A minibinder against the endoribonuclease YbeY

The binder covered a surface of Rhodomicrobium YbeY made of exposed strands, a neighboring helix with hydrophobic side chains, and a histidine-bearing region alongside. In this document, every structure and every effect on binding came from computation rather than experiment.

Target sequence: MTPHMTVSETNTSSDPDPSGEGEPYRIGTDISIEDDRWVSVDGLEDLIPKLVAETLREAGLTPEDACVSVALMSGEQVRSLNKVFRSKDADTNVLSFPSPEAARSAVLEDEPAFLGDVALSYDAVVGEAQAQAKTPLQHTAHLVAHGVLHLVGFDHEADADADAMEAAERVILARFGIPDPYRDDTSNSAQTL

Starting binder sequence: MKASLYFKFEIAKWYFSGMSKKEIIKELKKLLGNDDIDDDELAKWLDKLIERIKYDKKNLKEF

The 63-residue binder laid its first and third helices against the target's Val84, Phe85 and Phe97, while its C-terminal tail ran past the strand carrying Val94 to Ser96. Each step edited the best binder so far, called the baseline.

The first step was Arg52Lys + Leu60Phe + Lys61Tyr. Arg52 had hydrogen-bonded to the target's Phe97 backbone and paired with Asp117. Leu60 had nestled among the target's Phe85, Arg86, Leu95 and Phe97, and Lys61 had contacted Ser96, His150 and Asp155. The result was a much poorer predicted binder, with no reliable placement on the target. Lysine may have lacked arginine's reach, or the aromatic rings may have crowded the tail, but the edits could not be separated.

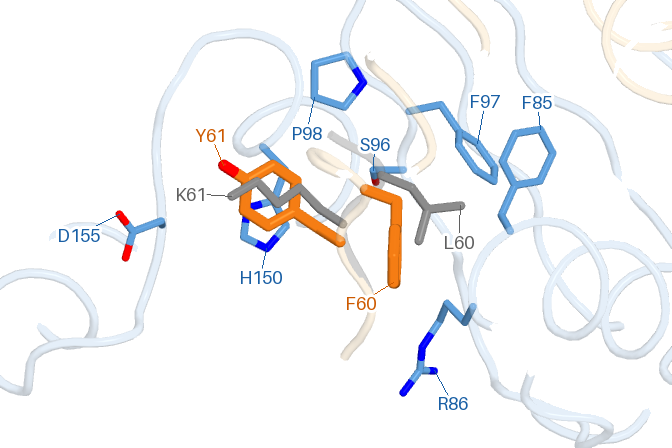
Leu60Phe and Lys61Tyr near the target's Phe85, Phe97 and His150, with old side chains gray, new ones orange and target residues blue. The close-ups each come from a single predicted structure, whose polar contacts are dashed; the text follows the consensus of the predictions, so the two can differ.

Next came Lys8Val + Lys57Glu. On the first helix, Lys8 had formed a salt bridge with the target's Asp117; on the third, Lys57 had hydrogen-bonded to the Val84 backbone and leaned on Phe85. The pair was predicted to weaken binding. The binder shifted, and both new residues only grazed the target's Phe85. Glutamate cannot donate a hydrogen bond to a backbone carbonyl as lysine can, which may explain the loss.

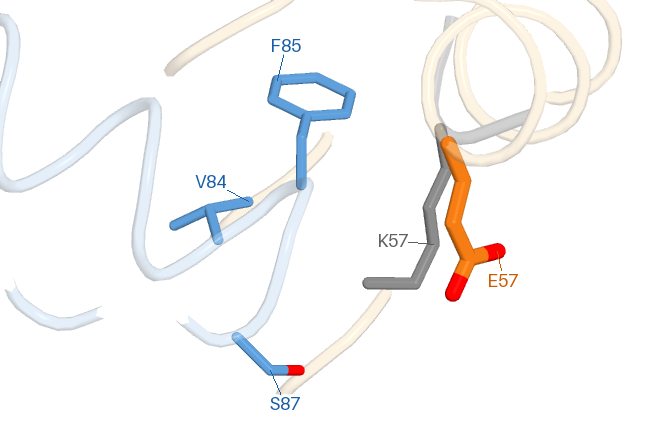
Lys57Glu beside the target's Val84, Phe85 and Ser87.

Met1Gly + Leu32Ala shortened residues at the binder's N-terminus and in its second helix, neither in steady contact with the target. Predicted binding was essentially unchanged, and the baseline stayed. Gly1 brushed the target's Asp30 and Ala32 remained clear of the interface, so there had probably been little to lose.

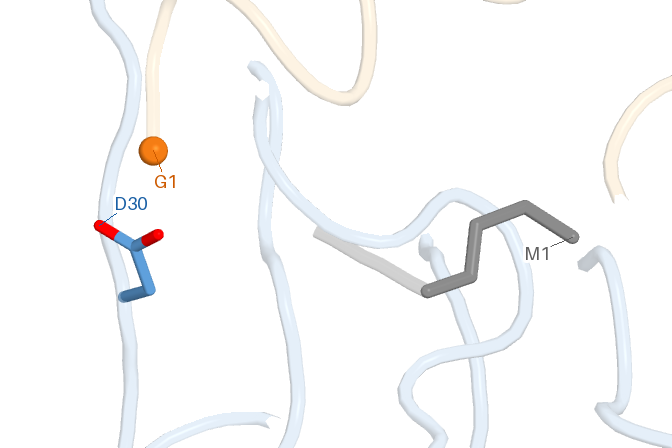
Met1Gly near the target's Asp30, with the old binder laid onto the new pose.

Lys8Met + Leu60Tyr replaced the lysine paired with the target's Asp117 and the tail leucine lying between Phe85 and Phe97. This was predicted to weaken binding severely, and no dependable pose emerged. Both designs with an aromatic ring at binder position 60 had now lost their placement, suggesting a pocket sized for leucine, although each carried other edits.

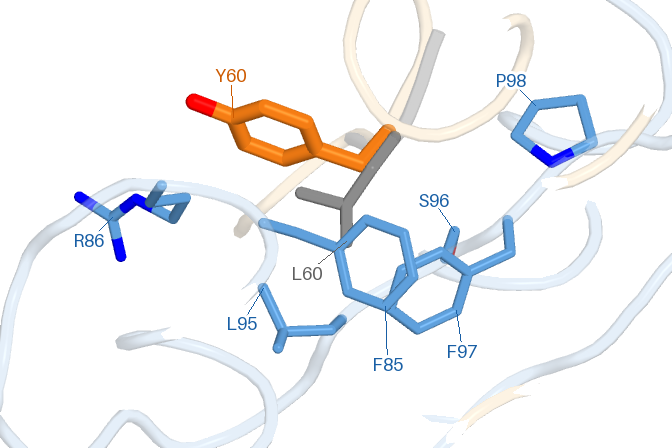
Leu60Tyr among the target's Phe85, Arg86, Leu95 and Phe97.

The fifth step combined Tyr6Ile + Ala12Phe + Arg52Ile. Tyr6 had touched the target's Met1, Ala12 had sat on Phe85, and Arg52 had linked Phe97 with Asp117. The variant was a poorer predicted binder. In a shifted pose, Ile6 met the target's Glu34 and Phe12 covered Val84 and Phe85, while the binder's Phe16 left Val84. Ile52 rested on the target's Pro100 but could supply neither of arginine's polar bonds, a likely cost.

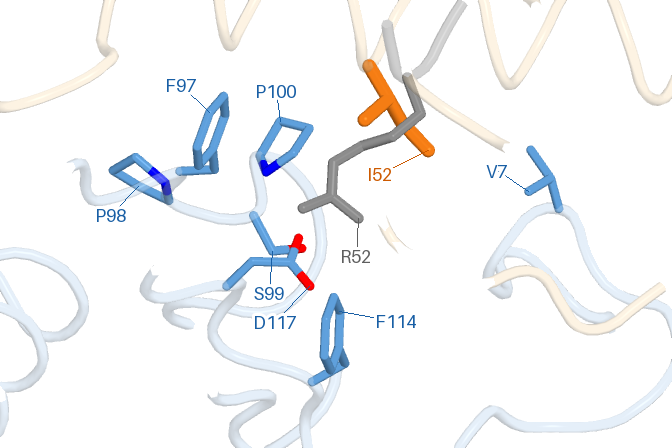
Arg52Ile with the target's Phe97, Pro100 and Asp117.

Lys8Ile + Lys57Glu + Lys61Tyr exchanged the lysines that had engaged the target's Asp117, Val84 backbone and Asp155, respectively. Together they were predicted to weaken binding. The binder moved, Ile8 settled on the target's Phe85, and Tyr61 lay against Pro98 and His150 while keeping the main-chain bond to Ser96. Glu57 again made no bond to the target's Val84, making it a plausible contributor to both setbacks in which it appeared.

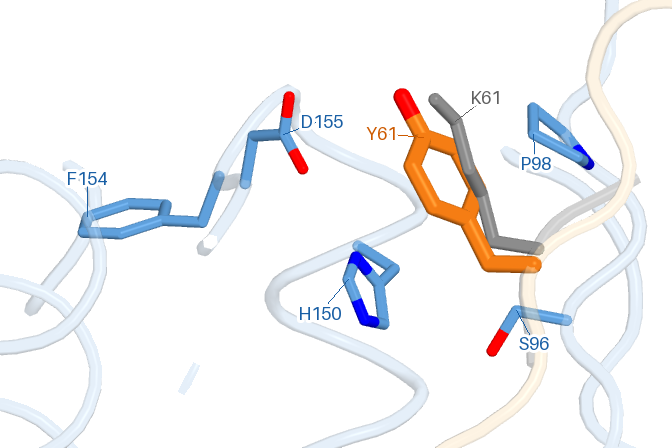
Lys61Tyr near the target's Ser96, Pro98, His150 and Asp155.

In Met1Glu + Leu32Arg + Asp56Gly, only Asp56, on the third helix, had held steady contacts, lying against the target's Phe85 and Phe97. A poorer predicted binder resulted. The pose changed, Glu1 and Arg32 found no lasting partners, and Gly56 hardly reached the two rings. Removing the side chain probably left a gap, and glycine may also have loosened the helix.

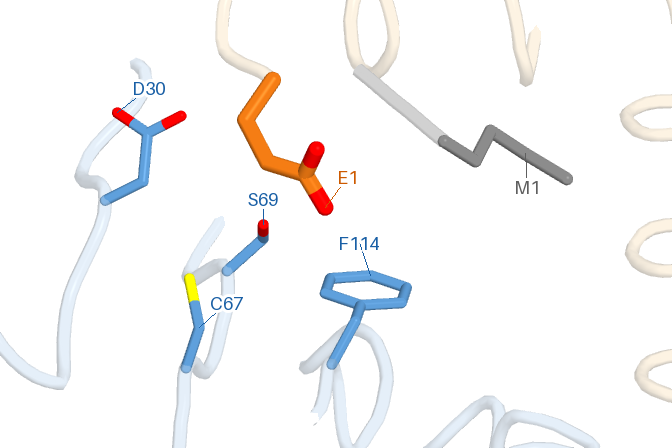
Met1Glu near the target's Asp30, Cys67 and Phe114, with the old binder laid onto the new pose.

The eighth step, Tyr6Phe + Phe63Trp, swapped aromatics at both ends of the interface. Tyr6 had contacted the target's Met1, and the terminal Phe63 had lain against Asn93, Val94, His142, Leu143 and His146. Predicted binding stayed about level, and neither edit was kept. Phe6 skimmed the target's Glu34, and Trp63 kept the same neighbors as phenylalanine. That site apparently had room for a larger ring without rewarding it.

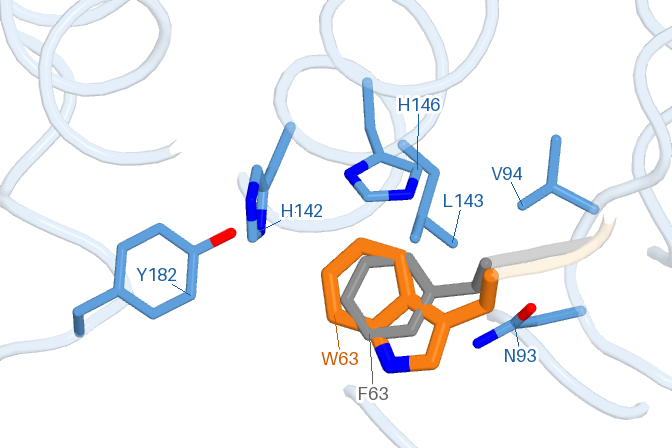
Phe63Trp beside the target's Asn93, Val94, His142, Leu143 and His146.

Phe16Leu + Asp56Lys followed, altering a first-helix contact with the target's Val84 and the aspartate against Phe85 and Phe97. The changes made no appreciable difference to predicted binding, so the baseline stood. With the binder repositioned, Leu16 touched the target's Val84 and Phe85, while Lys56 stayed on Phe97 and formed a salt bridge with Asp117. Tolerance of a charge reversal suggested that position 56 did not need to be acidic.

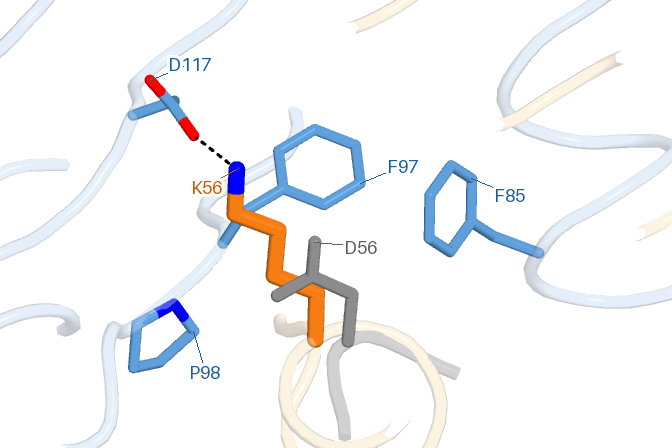
Asp56Lys with the target's Phe85, Phe97 and Asp117.

Tyr55Asn + Lys57Asp changed two third-helix residues. Tyr55 had covered the target's Ser99 and Pro100, and Lys57 had bonded to the Val84 backbone. This design was a far poorer predicted binder, and its position on the target could not be established. Losing a ring against proline together with a hydrogen-bond donor could account for that, and both replacements also favor helices less.

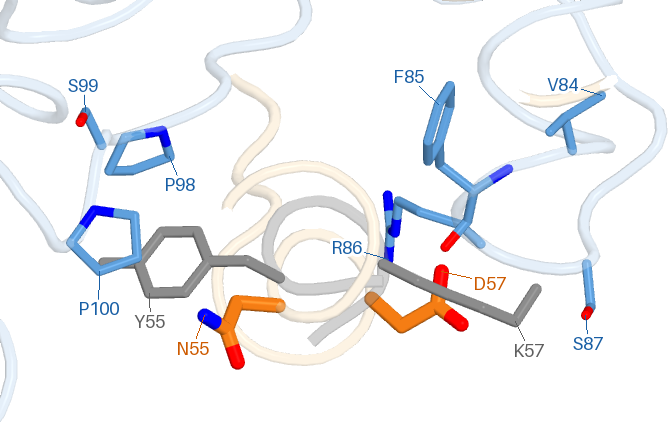
Tyr55Asn and Lys57Asp near the target's Val84, Phe85, Ser99 and Pro100.

Then came Lys2Arg + Tyr6Leu, near the binder's N-terminus, where Lys2 had touched the target's Glu23 and Tyr6 its Met1. These edits were predicted to strengthen binding and entered the baseline. The pose adjusted so that Arg2 lay lightly against the target's Asp30 and Ser69, Leu6 met Glu34 and Met73, and the binder's Leu5 reached Phe97. The first helix may have seated better on the folded surface, though neither edit could be credited alone.

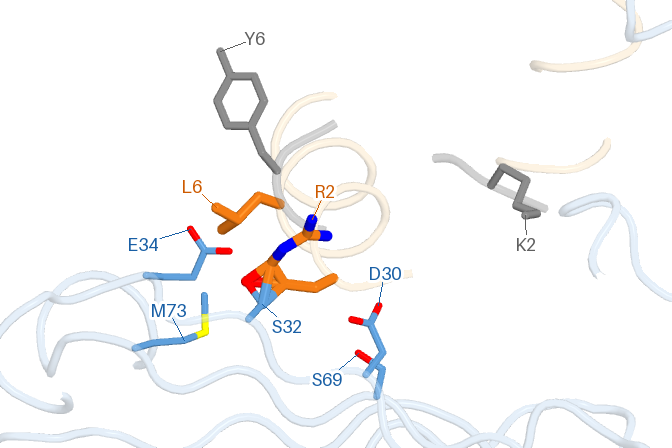
Lys2Arg and Tyr6Leu near the target's Asp30, Glu34, Ser69 and Met73, with the old binder laid onto the new pose.

Arg52Lys + Lys61Ile was tried on this new baseline. Arg52 had held the target's Phe97 backbone and Asp117, while Lys61 had contacted Ser96, His150 and Asp155. The combination was predicted to weaken binding sharply. Ile61 preserved the main-chain bond to the target's Ser96, but Lys52 made no steady contact, and as the binder shifted its Leu60 came off Phe85. Positive charge alone seemed insufficient at position 52, where arginine's long, forked head could serve two partners.

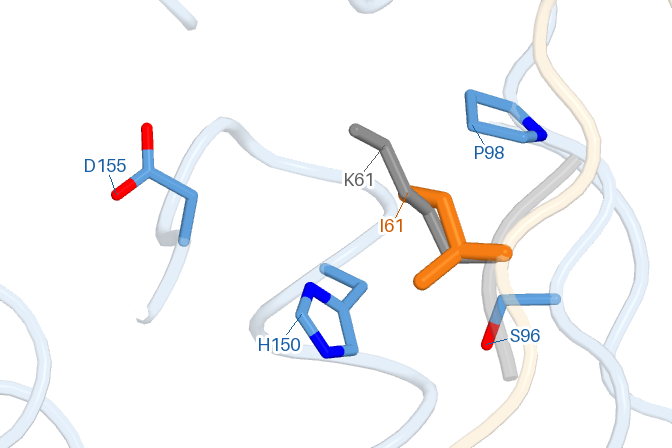
Lys61Ile with the target's Ser96, Pro98, His150 and Asp155.

Step thirteen was Arg2Gln + Glu62Gly. Arg2 had grazed the target's Asp30 and Ser69, and Glu62 in the tail had formed salt bridges with Arg86 and Lys88. The product was a poorer predicted binder. Gln2 had no stable partner, Gly62 kept only a backbone hydrogen bond to the target's His150, and the binder's Lys61 lost Asp155. Without its acidic anchor, and with a flexible glycine, the tail was probably held less firmly.

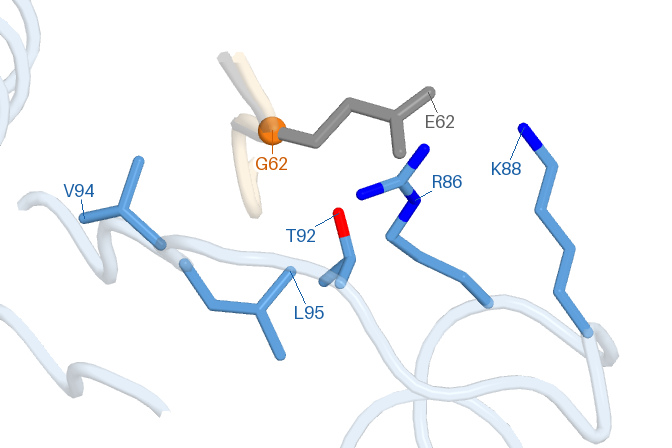
Glu62Gly beside the target's Arg86 and Lys88.

Lys8Leu + Lys13Glu + Phe63Asn spanned the first helix and the tail. Lys8 had paired with the target's Asp117, Lys13 had rested on Val84, and Phe63 had lain between Val94 and His146. This gave a better predicted binder, and all three edits were carried forward. Leu8 moved onto the target's Phe85 and Glu13 stayed on Val84. Asn63 hydrogen-bonded to the target's Thr92 and, through its backbone, to Val94 and His156, while the binder's Lys61 let go of Asp155. A small polar terminus may have fitted the strand edge better. Leu8 could have helped too, although the earlier hydrophobic replacements there had all come in poorer predicted binders, alongside edits at 57 or 60.

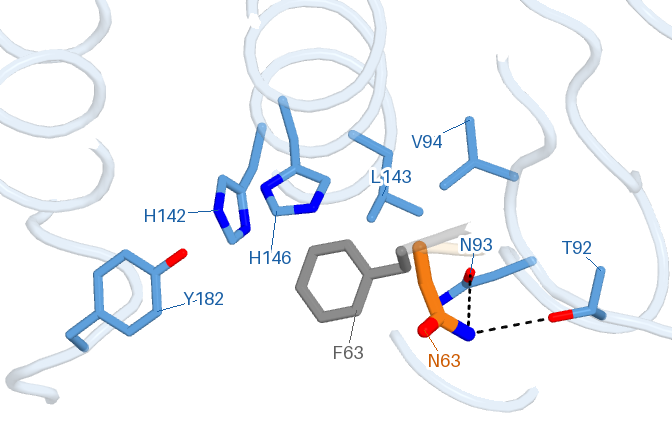
Phe63Asn with the target's Thr92, Asn93, Val94 and His146.

Glu51Phe + Ile53Val edited the third helix. Glu51 had touched the target's Pro100 and paired with Arg104, and Ile53 had leaned on Phe85. The step was predicted to strengthen binding and became the baseline. Phe51 lay on the target's Pro100 with no salt bridge, and Val53 only just reached Phe85. An aromatic face against proline may have been worth more than an exposed ion pair, but the contacts alone did not explain the gain.

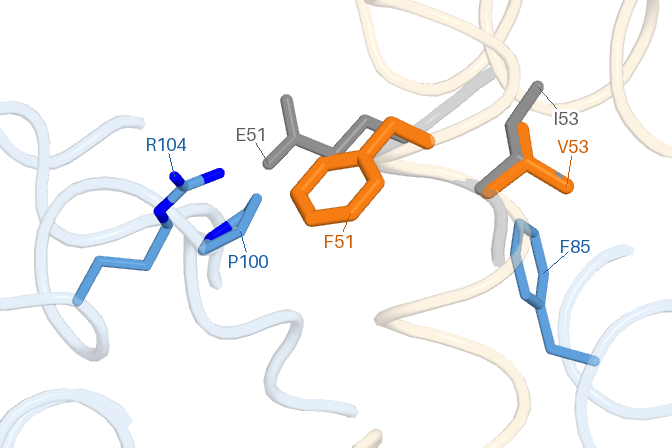
Glu51Phe and Ile53Val with the target's Phe85, Pro100 and Arg104.

Tyr55Glu + Asp56Thr came next. Tyr55 by then spread across the target's Pro98, Ser99, Pro100 and Ala103, and Asp56 lay on Phe85 and Phe97. The edits yielded a much poorer predicted binder. Thr56 kept both of those contacts, whereas Glu55 retained only the target's Pro100, and the binder's Lys57 lost its bond to Val84. As with Tyr55Asn, losing the broad ring seemed the likeliest cause.

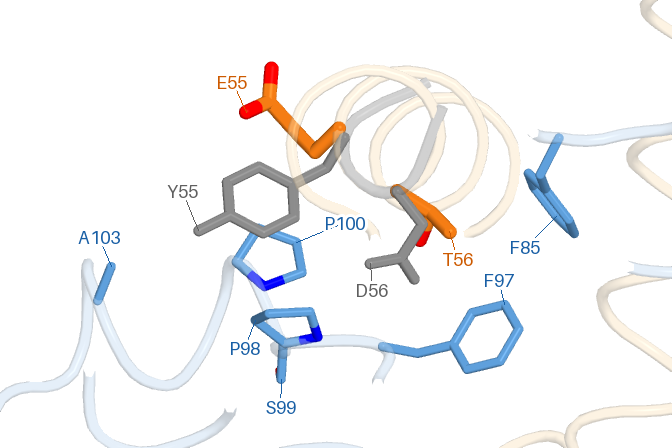
Tyr55Glu and Asp56Thr near the target's Phe85, Phe97, Pro98 and Pro100.

The best design overall carried Lys2Arg + Tyr6Leu + Lys8Leu + Lys13Glu + Glu51Phe + Ile53Val + Phe63Asn. It was a far better predicted binder than the start, with a confidently modelled interface in which its Arg2 formed a salt bridge with the target's Asp30.

Final binder sequence: MRASLLFLFEIAEWYFSGMSKKEIIKELKKLLGNDDIDDDELAKWLDKLIFRVKYDKKNLKEN

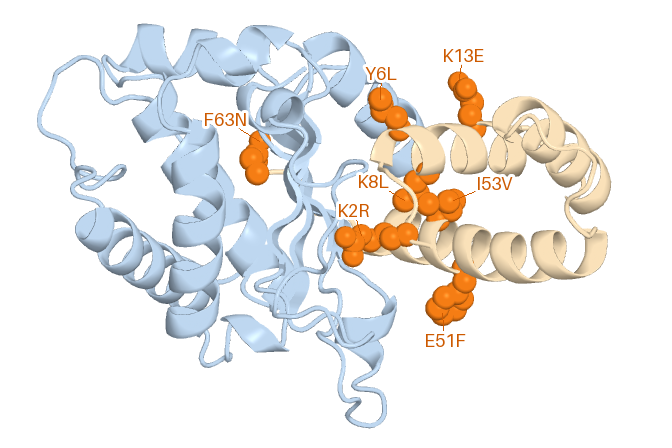
The final complex, with the target pale blue, the binder pale orange and side chains that differ from the start as orange spheres.

For this target, the predictions favored hydrophobic cover over Met73, Leu81, Val84, Phe85 and Phe97, supplied by the binder's Leu5, Leu6, Phe9, Ala12, Phe16 and Leu60. They favored aromatics at binder positions 51 and 55 against the target's Pro100 loop, arginine at 52 for the Phe97 backbone and Asp117, and lysine at 57 for the Val84 backbone. The preferred tail followed the target's Val94 to Ser96 through main-chain bonds, with an acid at binder position 62 facing Arg86 and a small polar residue at 63 near Thr92. The salt bridges from binder positions 8, 51 and 61 appeared dispensable. With the caution that every edit came in combination, the predictions argued against lysine or isoleucine at 52, smaller polar residues at 55, acids at 57, aromatic rings at 60, and glycine at 56 or 62.